The target was an IS200/IS605 family transposase from Saprospira.

Target sequence: MPIDYIYIHIVWSTKNRHAVFSPEEMIKMSKIIDDIATKNKIFLLAVNGYKDHIHCLLQLKRSQSLSSIIQRLKGSSSFIYNKSVANEQKIQWQRGSFSESVQPEAVEKVIKYIRYQEHIHRNREFKFLDFKHWG

Starting minibinder sequence: MKIKIYDLKDPKGKLSLRLIIESDGEIVYEVSVEVYEGDEMVADYLLNFEYSKEEFKKVAEKMVEVVKEEEPGVTEKLIELLKKAFEDFLSQ

Folding the sequences together gives this model.
């Protein structure tokens, strides 16, 4: 059985970037995504997120389609999550995602980044806005 | 920590873009290209990590390519404005 050292960091967001996940709800969604990955033989190294987005790090096999994996993780996770919450708490994902390969030596750093999402974002809460309009 | 927001519009097209970059001047922590039709966000291309400005140059090029490939309704003028917005950010 061939082994591929191909690591993909994937990020996607909630519809309109709505901040829909409390820490407890993010734990629930992350577990749902992890279970979907296991069931579909997707080797998911880390999954977590914060309020309005999800991070996944996976090891891609040469026989798998990345687009099919993303579609499966997004589609099934929202469906399963929504069965377990009230209508006002149902979520939608925003169309789009971004994928980037991760060098093997950087995998541990990305895993840590994903696992500690709440801590990372809490430290970045004070912001200044700078708007520019072009066109 | 600063958030730079570039609203990019082409009066000849139906779509517009919003580029959002969060950084502290040395490290880029978040980049998002939001695609709008009127007031409705129809797509979002988000990456959230910790990039030096040098690493971010490559990320910016990739994001331009992804938007161009995956959003055929985005005009050539908008792609040019997106490139210029990334260049403006990096020049600071």
């Amino acid at each position: 059985m061939p082994i591929d050292y191909i690591y993909i960091h994937i990020v996607w967001s909630t519809k309109n970037r709505h901040a829909v996940f409390s820490p407890e709800e993010m734990i629930k969604m992350s577990k749902i995504i992890d279970d979907i990955a296991t069931k579909n033989k997707i080797f998911l190294l880390a999954v977590n997120g914060y309020k309005d987005h999800i991070h996944c790090l996976l090891q891609l096999k040469r026989s798998q389609s990345l687009s099919s994996i993303i579609q499966r993780l997004k589609g099934s996770s929202s469906f399963i999550y929504n069965k377990s919450v009230a209508n006002e708490q149902k979520i939608q994902w925003q169309r789009g995602s971004f994928s980037e390969s991760v060098q093997p030596e950087a995998v541990e750093k990305v895993i840590k980044y994903i696992r500690y999402q709440e801590h990372i974002h809490r430290n970045r809460e004070f912001k200044f806005l700078d708007f520019k309009h072009w066109g | 920590m600063k958030i730079k927001i570039y609203d990019l519009k082409d009066p000849k097209g139906k779509l517009s873009l919003r580029l959002i970059i969060e950084s502290d001047g040395e490290i880029v922590y978040e980049v998002s290209v939001e695609v709008y039709e009127g007031d409705e966000m129809v797509a979002d291309y988000l990456l959230n990590f910790e990039y030096s400005k040098e690493e971010f140059k490559k990320v910016a090029e990739k994001m331009v390519e992804v938007v161009k490939e995956e959003e055929p309704g985005v005009t050539e003028k908008l792609i040019e404005l997106l490139k210029k917005a990334f260049e403006d950010f990096l020049s600071q």

All structures and outcomes here were computed by structure prediction, and none was tested experimentally.

The first candidate changed the binder by Lys4→Tyr + Asn48→Phe. Lys4, in strand 1, had formed a salt bridge with the target's Asp130, while Asn48, in strand 4, touched target His55 and hydrogen-bonded to target Tyr113. The candidate ranked far worse. Phe48 reached more of the target, including Val11, His53 and His121, but losing the hydrogen bonds and salt bridge probably outweighed this.

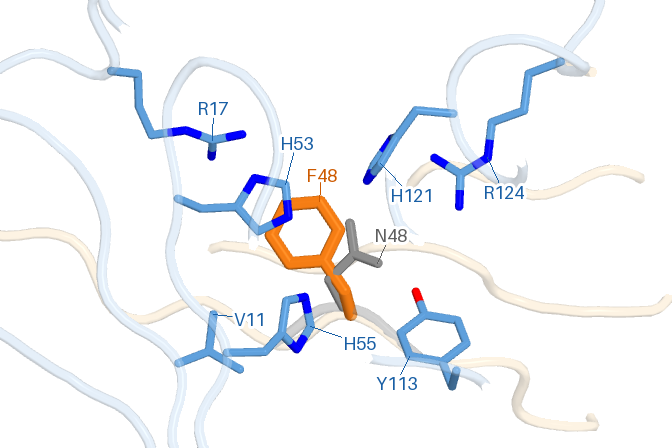
Asn48→Phe near target Val11, His53, His55 and Tyr113, with the old side chain gray, the new one orange and target residues blue. Only one of the repeated predictions is pictured each time, with dashes for its possible hydrogen bonds; the discussion ignores those that don't recur across predictions.

Tyr45→Lys + Glu71→Leu replaced a strand 4 ring lying against target Gly96 and a loop acid paired with target Arg95. Predicted binding weakened sharply. No reliable placement emerged, possibly because a positive charge arrived near that arginine as a negative one left.

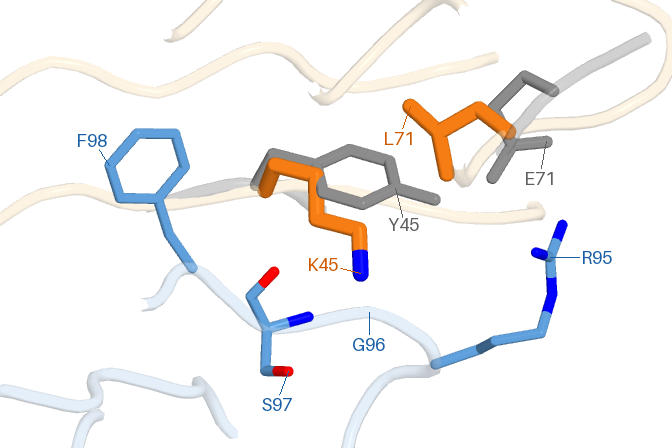
Tyr45→Lys + Glu71→Leu overlaid on the parent's pose, with target Arg95 and Gly96.

Next came Ile3→Val + Glu30→Lys. Ile3 had paired its backbone with target Phe128 and Asp130, and Glu30, in strand 3, had bridged to target Arg17. The predicted effect was negative. Val3 kept the pairing, but Lys30 faced the target's Arg17 and Lys127, suggesting charge repulsion.

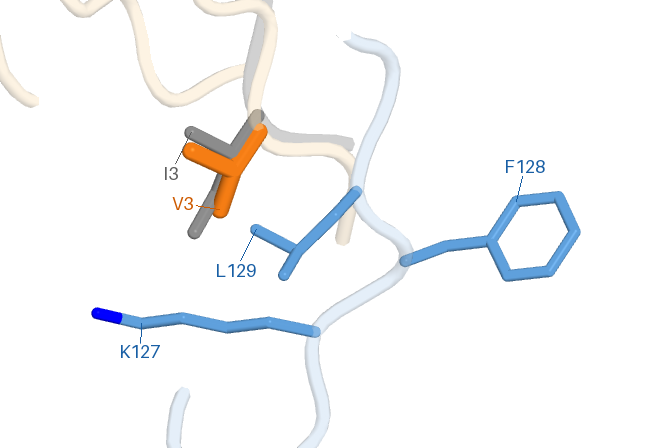
Ile3→Val beside target Lys127, Phe128 and Leu129.

In Leu46→Pro + Asp88→Glu, the strand 4 leucine had rested against target Val11, Arg17 and His53, and the helix 2 aspartate against target Lys132 and Trp134. This was expected to reduce affinity greatly. Glu88 kept its partners, whereas Pro46 lost Arg17 and His53. Proline, which suits strands poorly, was the likelier cause.

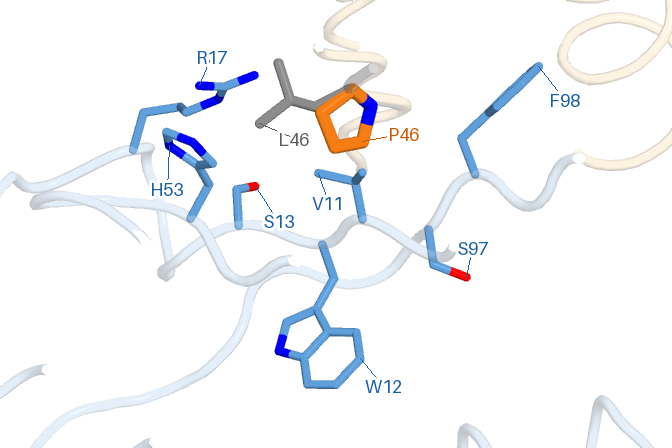
Leu46→Pro with target Val11, Trp12, Arg17 and His53.

Lys62→Trp + Leu81→Met altered both helices, where Lys62 had bridged to target Glu100 and Leu81 had touched target Trp134. The modelled interaction got weaker. Trp62 met Glu100 without complementing its charge, Met81 made no lasting contact, and backbone pairing with target Phe128 disappeared. Any of these could have contributed.

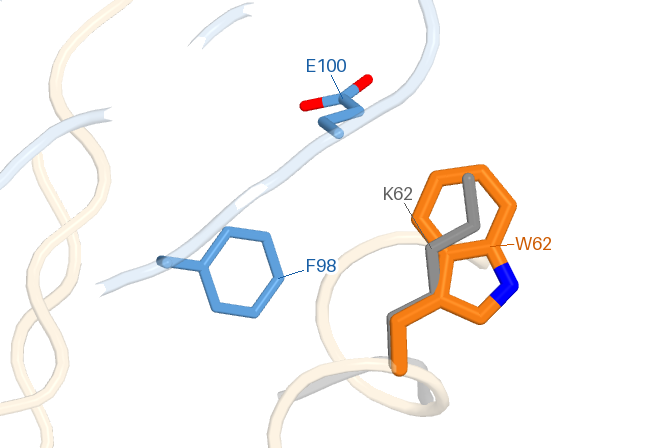
Lys62→Trp near target Phe98 and Glu100.

Lys4→Glu + Glu34→Gln followed. Lys4 had sat between the target's oppositely charged Asp130 and like-charged Lys132, while Glu34, in strand 3, only grazed target Arg17. The candidate ranked better and became the parent sequence. Glu4 bridged to Lys132, though it now lay near a like charge in Asp130, and Gln34 stayed peripheral. The exchange of partners may have helped.

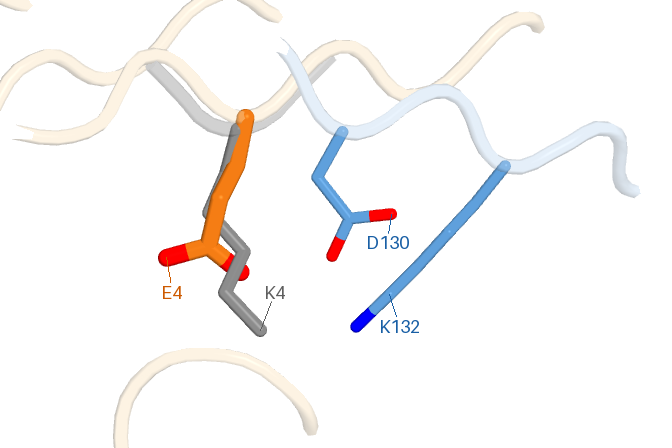
Lys4→Glu with target Asp130 and Lys132.

Leu47→Ala + Phe49→Arg changed a strand 4 contact with target Phe98 and a loop ring lying against target Lys109, Val110 and Tyr113. The pair was predicted to strengthen binding and was carried forward. Arg49 kept Tyr113 and took over the salt bridge to target Glu100 from the binder's Lys62. Ala47 still touched Phe98, joined by the binder's Val59, so the smaller side chain perhaps let helix 1 settle closer.

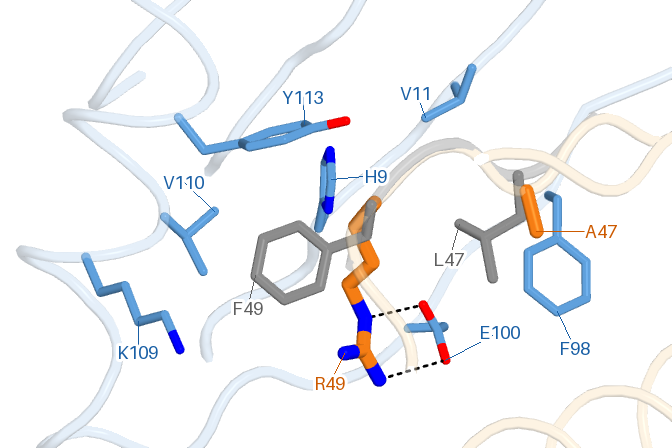
Leu47→Ala + Phe49→Arg with target Phe98, Glu100 and Tyr113.

Before Lys9→Arg + Tyr45→Asn, Lys9 had ended strand 1 with a backbone bond to target Trp134, and Tyr45 had covered target Gly96. The predicted effect was strongly negative. Arg9 kept its bond, but Asn45 only brushed target Ser97. The surface exposed by glycine probably needed a broad side chain over it.

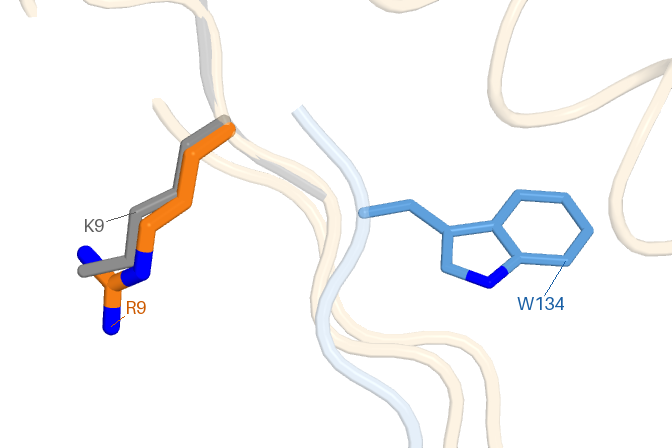
Lys9→Arg beside target Trp134.

Asp7→Leu + Asp44→Asn removed two acids. Asp7 had hydrogen-bonded to target His133 and paired with the neighbouring backbone, while Asp44, in strand 4, had hydrogen-bonded to target Ser13 and bridged to target Arg17. The candidate ranked far worse. Its position on the target was uncertain, plausibly because leucine cannot hydrogen-bond through its side chain and asparagine lacks the charge.

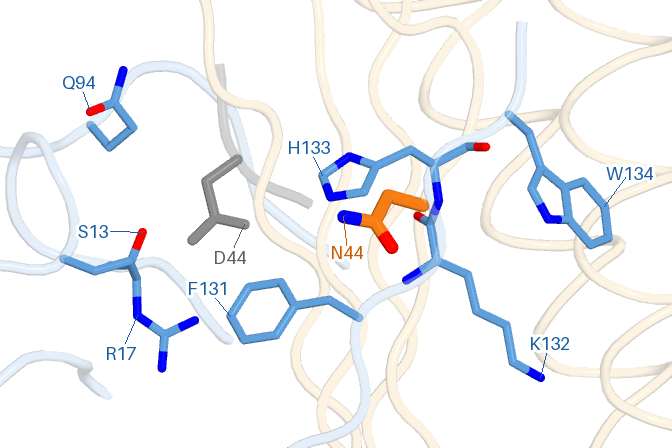
Asp44→Asn overlaid on the parent's pose, with target Ser13, Arg17 and Gln94.

Val42→Glu + Glu50→Met involved a strand 4 residue whose backbone bonded to target Arg95 and a loop residue touching target Tyr113. Modelled binding became much weaker. The complex could not be placed reliably, and the earlier contacts did not explain why.

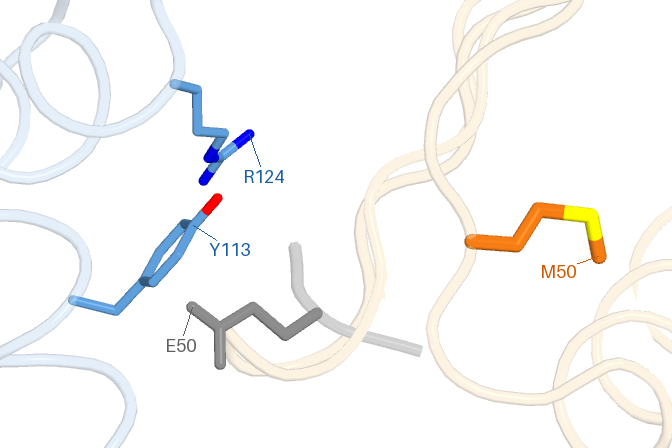
Glu50→Met overlaid on the parent's pose, with target Tyr113 and Arg124.

Asp7→Pro + Ala47→Ile revisited the aspartate paired with target Lys132 through Trp134 and the alanine against target Phe98. A large drop in affinity was predicted. Ile47 still met Phe98, but backbone bonds vanished at binder positions 7 and 9. Proline has no amide hydrogen and likely broke the strand pairing.

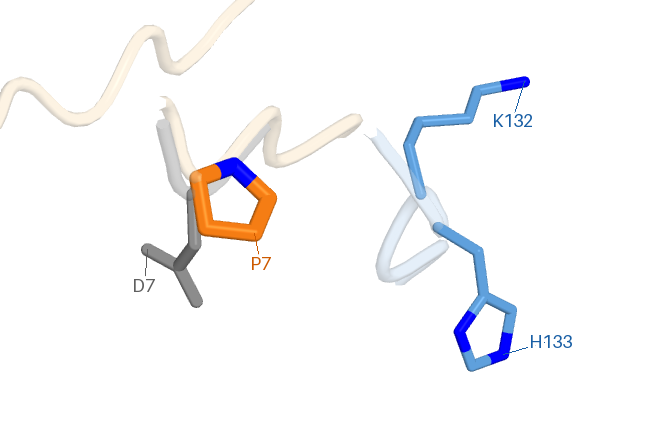
Asp7→Pro near target Lys132 and His133.

With Asp44→Gln + Tyr51→Phe, the residues replaced were the partner of target Ser13 and Arg17 and a loop tyrosine hydrogen-bonded to target Glu100. This ranked far below the parent sequence. No dependable arrangement was found, consistent with a need for the charge at 44, the hydroxyl at 51, or both.

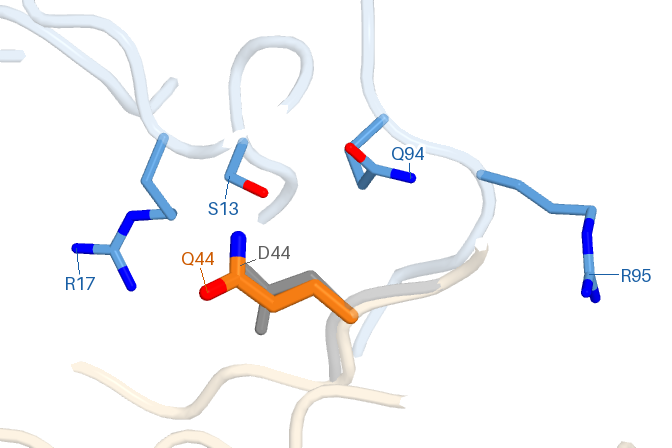
Asp44→Gln overlaid on the parent's pose, with target Ser13, Arg17 and Arg95.

Met41→Tyr + Lys62→Trp enlarged a strand 4 residue touching target Asn16 and Gln94 and a lysine that now only skimmed target Phe98. The modelled interaction got much weaker. Tyr41 additionally reached target Arg17 and Trp62 reached target Glu100, while the bridge from binder Glu4 to target Lys132 disappeared. The rings may have crowded the interface.

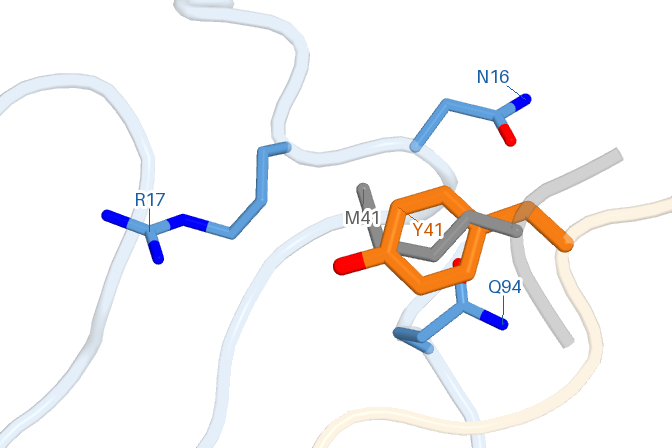
Met41→Tyr with target Asn16, Arg17 and Gln94.

Asp7→Trp + Tyr51→Ile exchanged the hydrogen-bond partners of target His133 and Glu100. The change was expected to reduce affinity substantially. The binding geometry was unresolved; as with the earlier edits at these positions, losing the polar groups was a plausible cause.

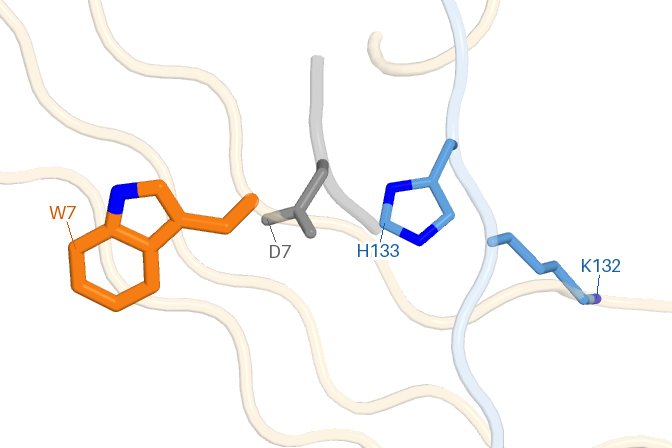
Asp7→Trp overlaid on the parent's pose, with target Lys132 and His133.

Glu22→Leu + Glu30→Asp concerned the salt bridges from strand 2 to target Lys127 and from strand 3 to target Arg17. The candidate ranked much worse. It had no trustworthy placement. Leucine removed a charge from beside this basic patch, and aspartate was perhaps too short.

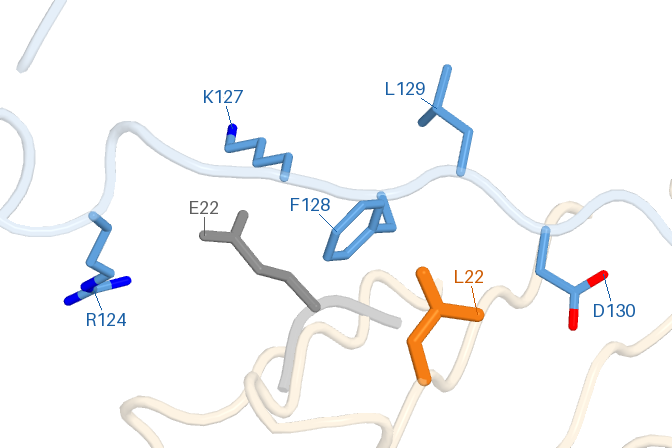
Glu22→Leu overlaid on the parent's pose, with target Arg124 and Lys127.

In Met1→Asp + Arg49→Ile, Met1 had lain against target Arg124 and Lys127 and paired with target Phe128, while Arg49 had engaged target Glu100 and Tyr113. Binding was predicted to weaken markedly. Asp1 made only a hydrogen bond to the backbone of target Glu125, and Ile49 held no stable contact, so both sites seemed to lose their grip.

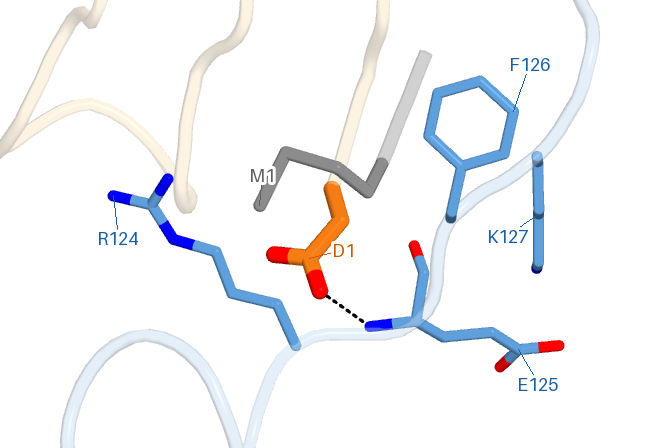
Met1→Asp with target Arg124, Glu125, Phe126 and Lys127.

Arg49→Ile + Glu50→Ala changed adjacent loop residues that both touched target Tyr113, with Arg49 also bridging to target Glu100. The predicted effect was negative. Ile49 kept Tyr113 this time, but Ala50 fell out of contact. The binder's Lys62 resumed its bridge to Glu100, apparently without making up the loss.

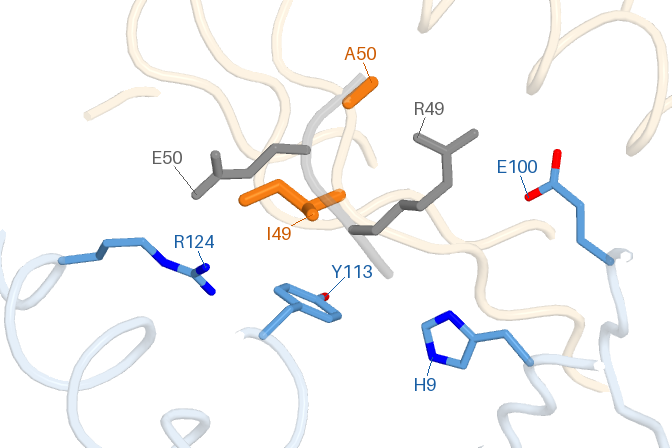
Arg49→Ile + Glu50→Ala near target Glu100 and Tyr113.

Arg18→Lys + Asn48→Ser combined a strand 2 residue lacking regular target contact with the asparagine beside target His55 and Tyr113. It was expected to enhance affinity and became the parent sequence. Lys18 stayed clear of the target, Ser48 gave up His55 but kept the hydrogen bond to Tyr113, and binder Glu30 gained a bridge to target Arg124. Together with the phenylalanine result, this suggested that position 48 suited a small polar side chain.

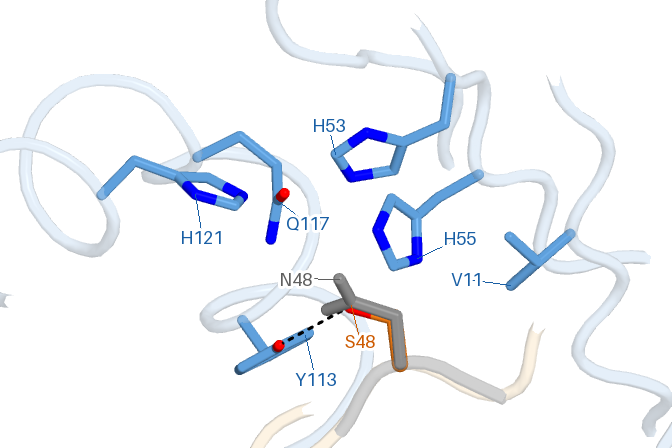
Asn48→Ser with target His53, His55 and Tyr113.

Ile5→Val + Lys84→Leu edited a strand 1 residue against target Phe131 and a helix 2 residue against target Trp134. Predicted binding was essentially unchanged, and the parent sequence stayed. Both new side chains kept those contacts, which probably explained the tolerance.

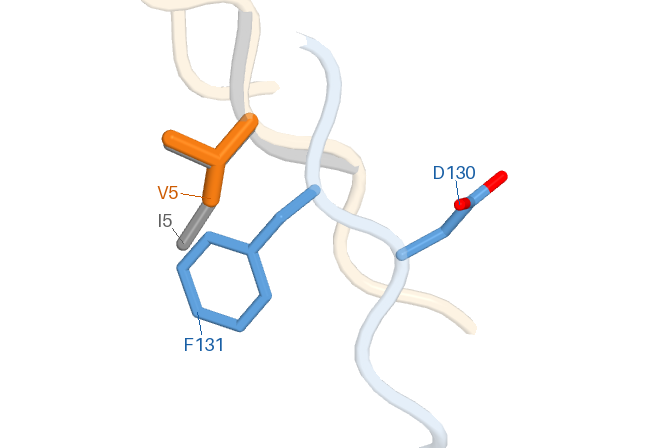
Ile5→Val beside target Asp130 and Phe131.

The best design carried Lys4→Glu + Arg18→Lys + Glu34→Gln + Leu47→Ala + Asn48→Ser + Phe49→Arg. It ranked far better than the start, with a confidently predicted interface, although Glu4 no longer bridged to target Lys132 in this model.

Final sequence: MKIEIYDLKDPKGKLSLKLIIESDGEIVYEVSVQVYEGDEMVADYLASREYSKEEFKKVAEKMVEVVKEEEPGVTEKLIELLKKAFEDFLSQ

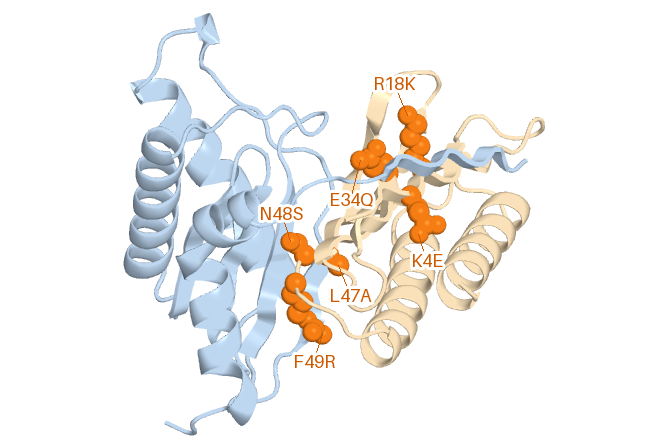
The final complex, with the target pale blue, the binder pale orange and side chains that differ from the start as orange spheres.

Since edits came in pairs, the preferences of individual positions remained inferences. The predictions favored a binder whose first strand paired with the target from Phe128 to Trp134, with Met1 at its start, Asp7 bonded to target His133, and helix 2 covering Trp134. Along strand 4, they favored Asp44 for target Ser13 and Arg17, a broad Tyr45 over target Gly96, and nonpolar Leu46 against target Val11. Small residues followed, with Ala47 at target Phe98 and polar Ser48 at target Tyr113. Arg49 and Tyr51 supplied a positive charge and a hydroxyl for target Glu100, while glutamates at 22, 30 and 71 met the target's Arg124, Arg17 and Arg95.

The predictions disfavored proline in the contacting strands, large rings at binder positions 41, 48 and 62, and loss or reversal of the negative charges facing those arginines. Extra contact from a bigger side chain was no sign of stronger predicted binding.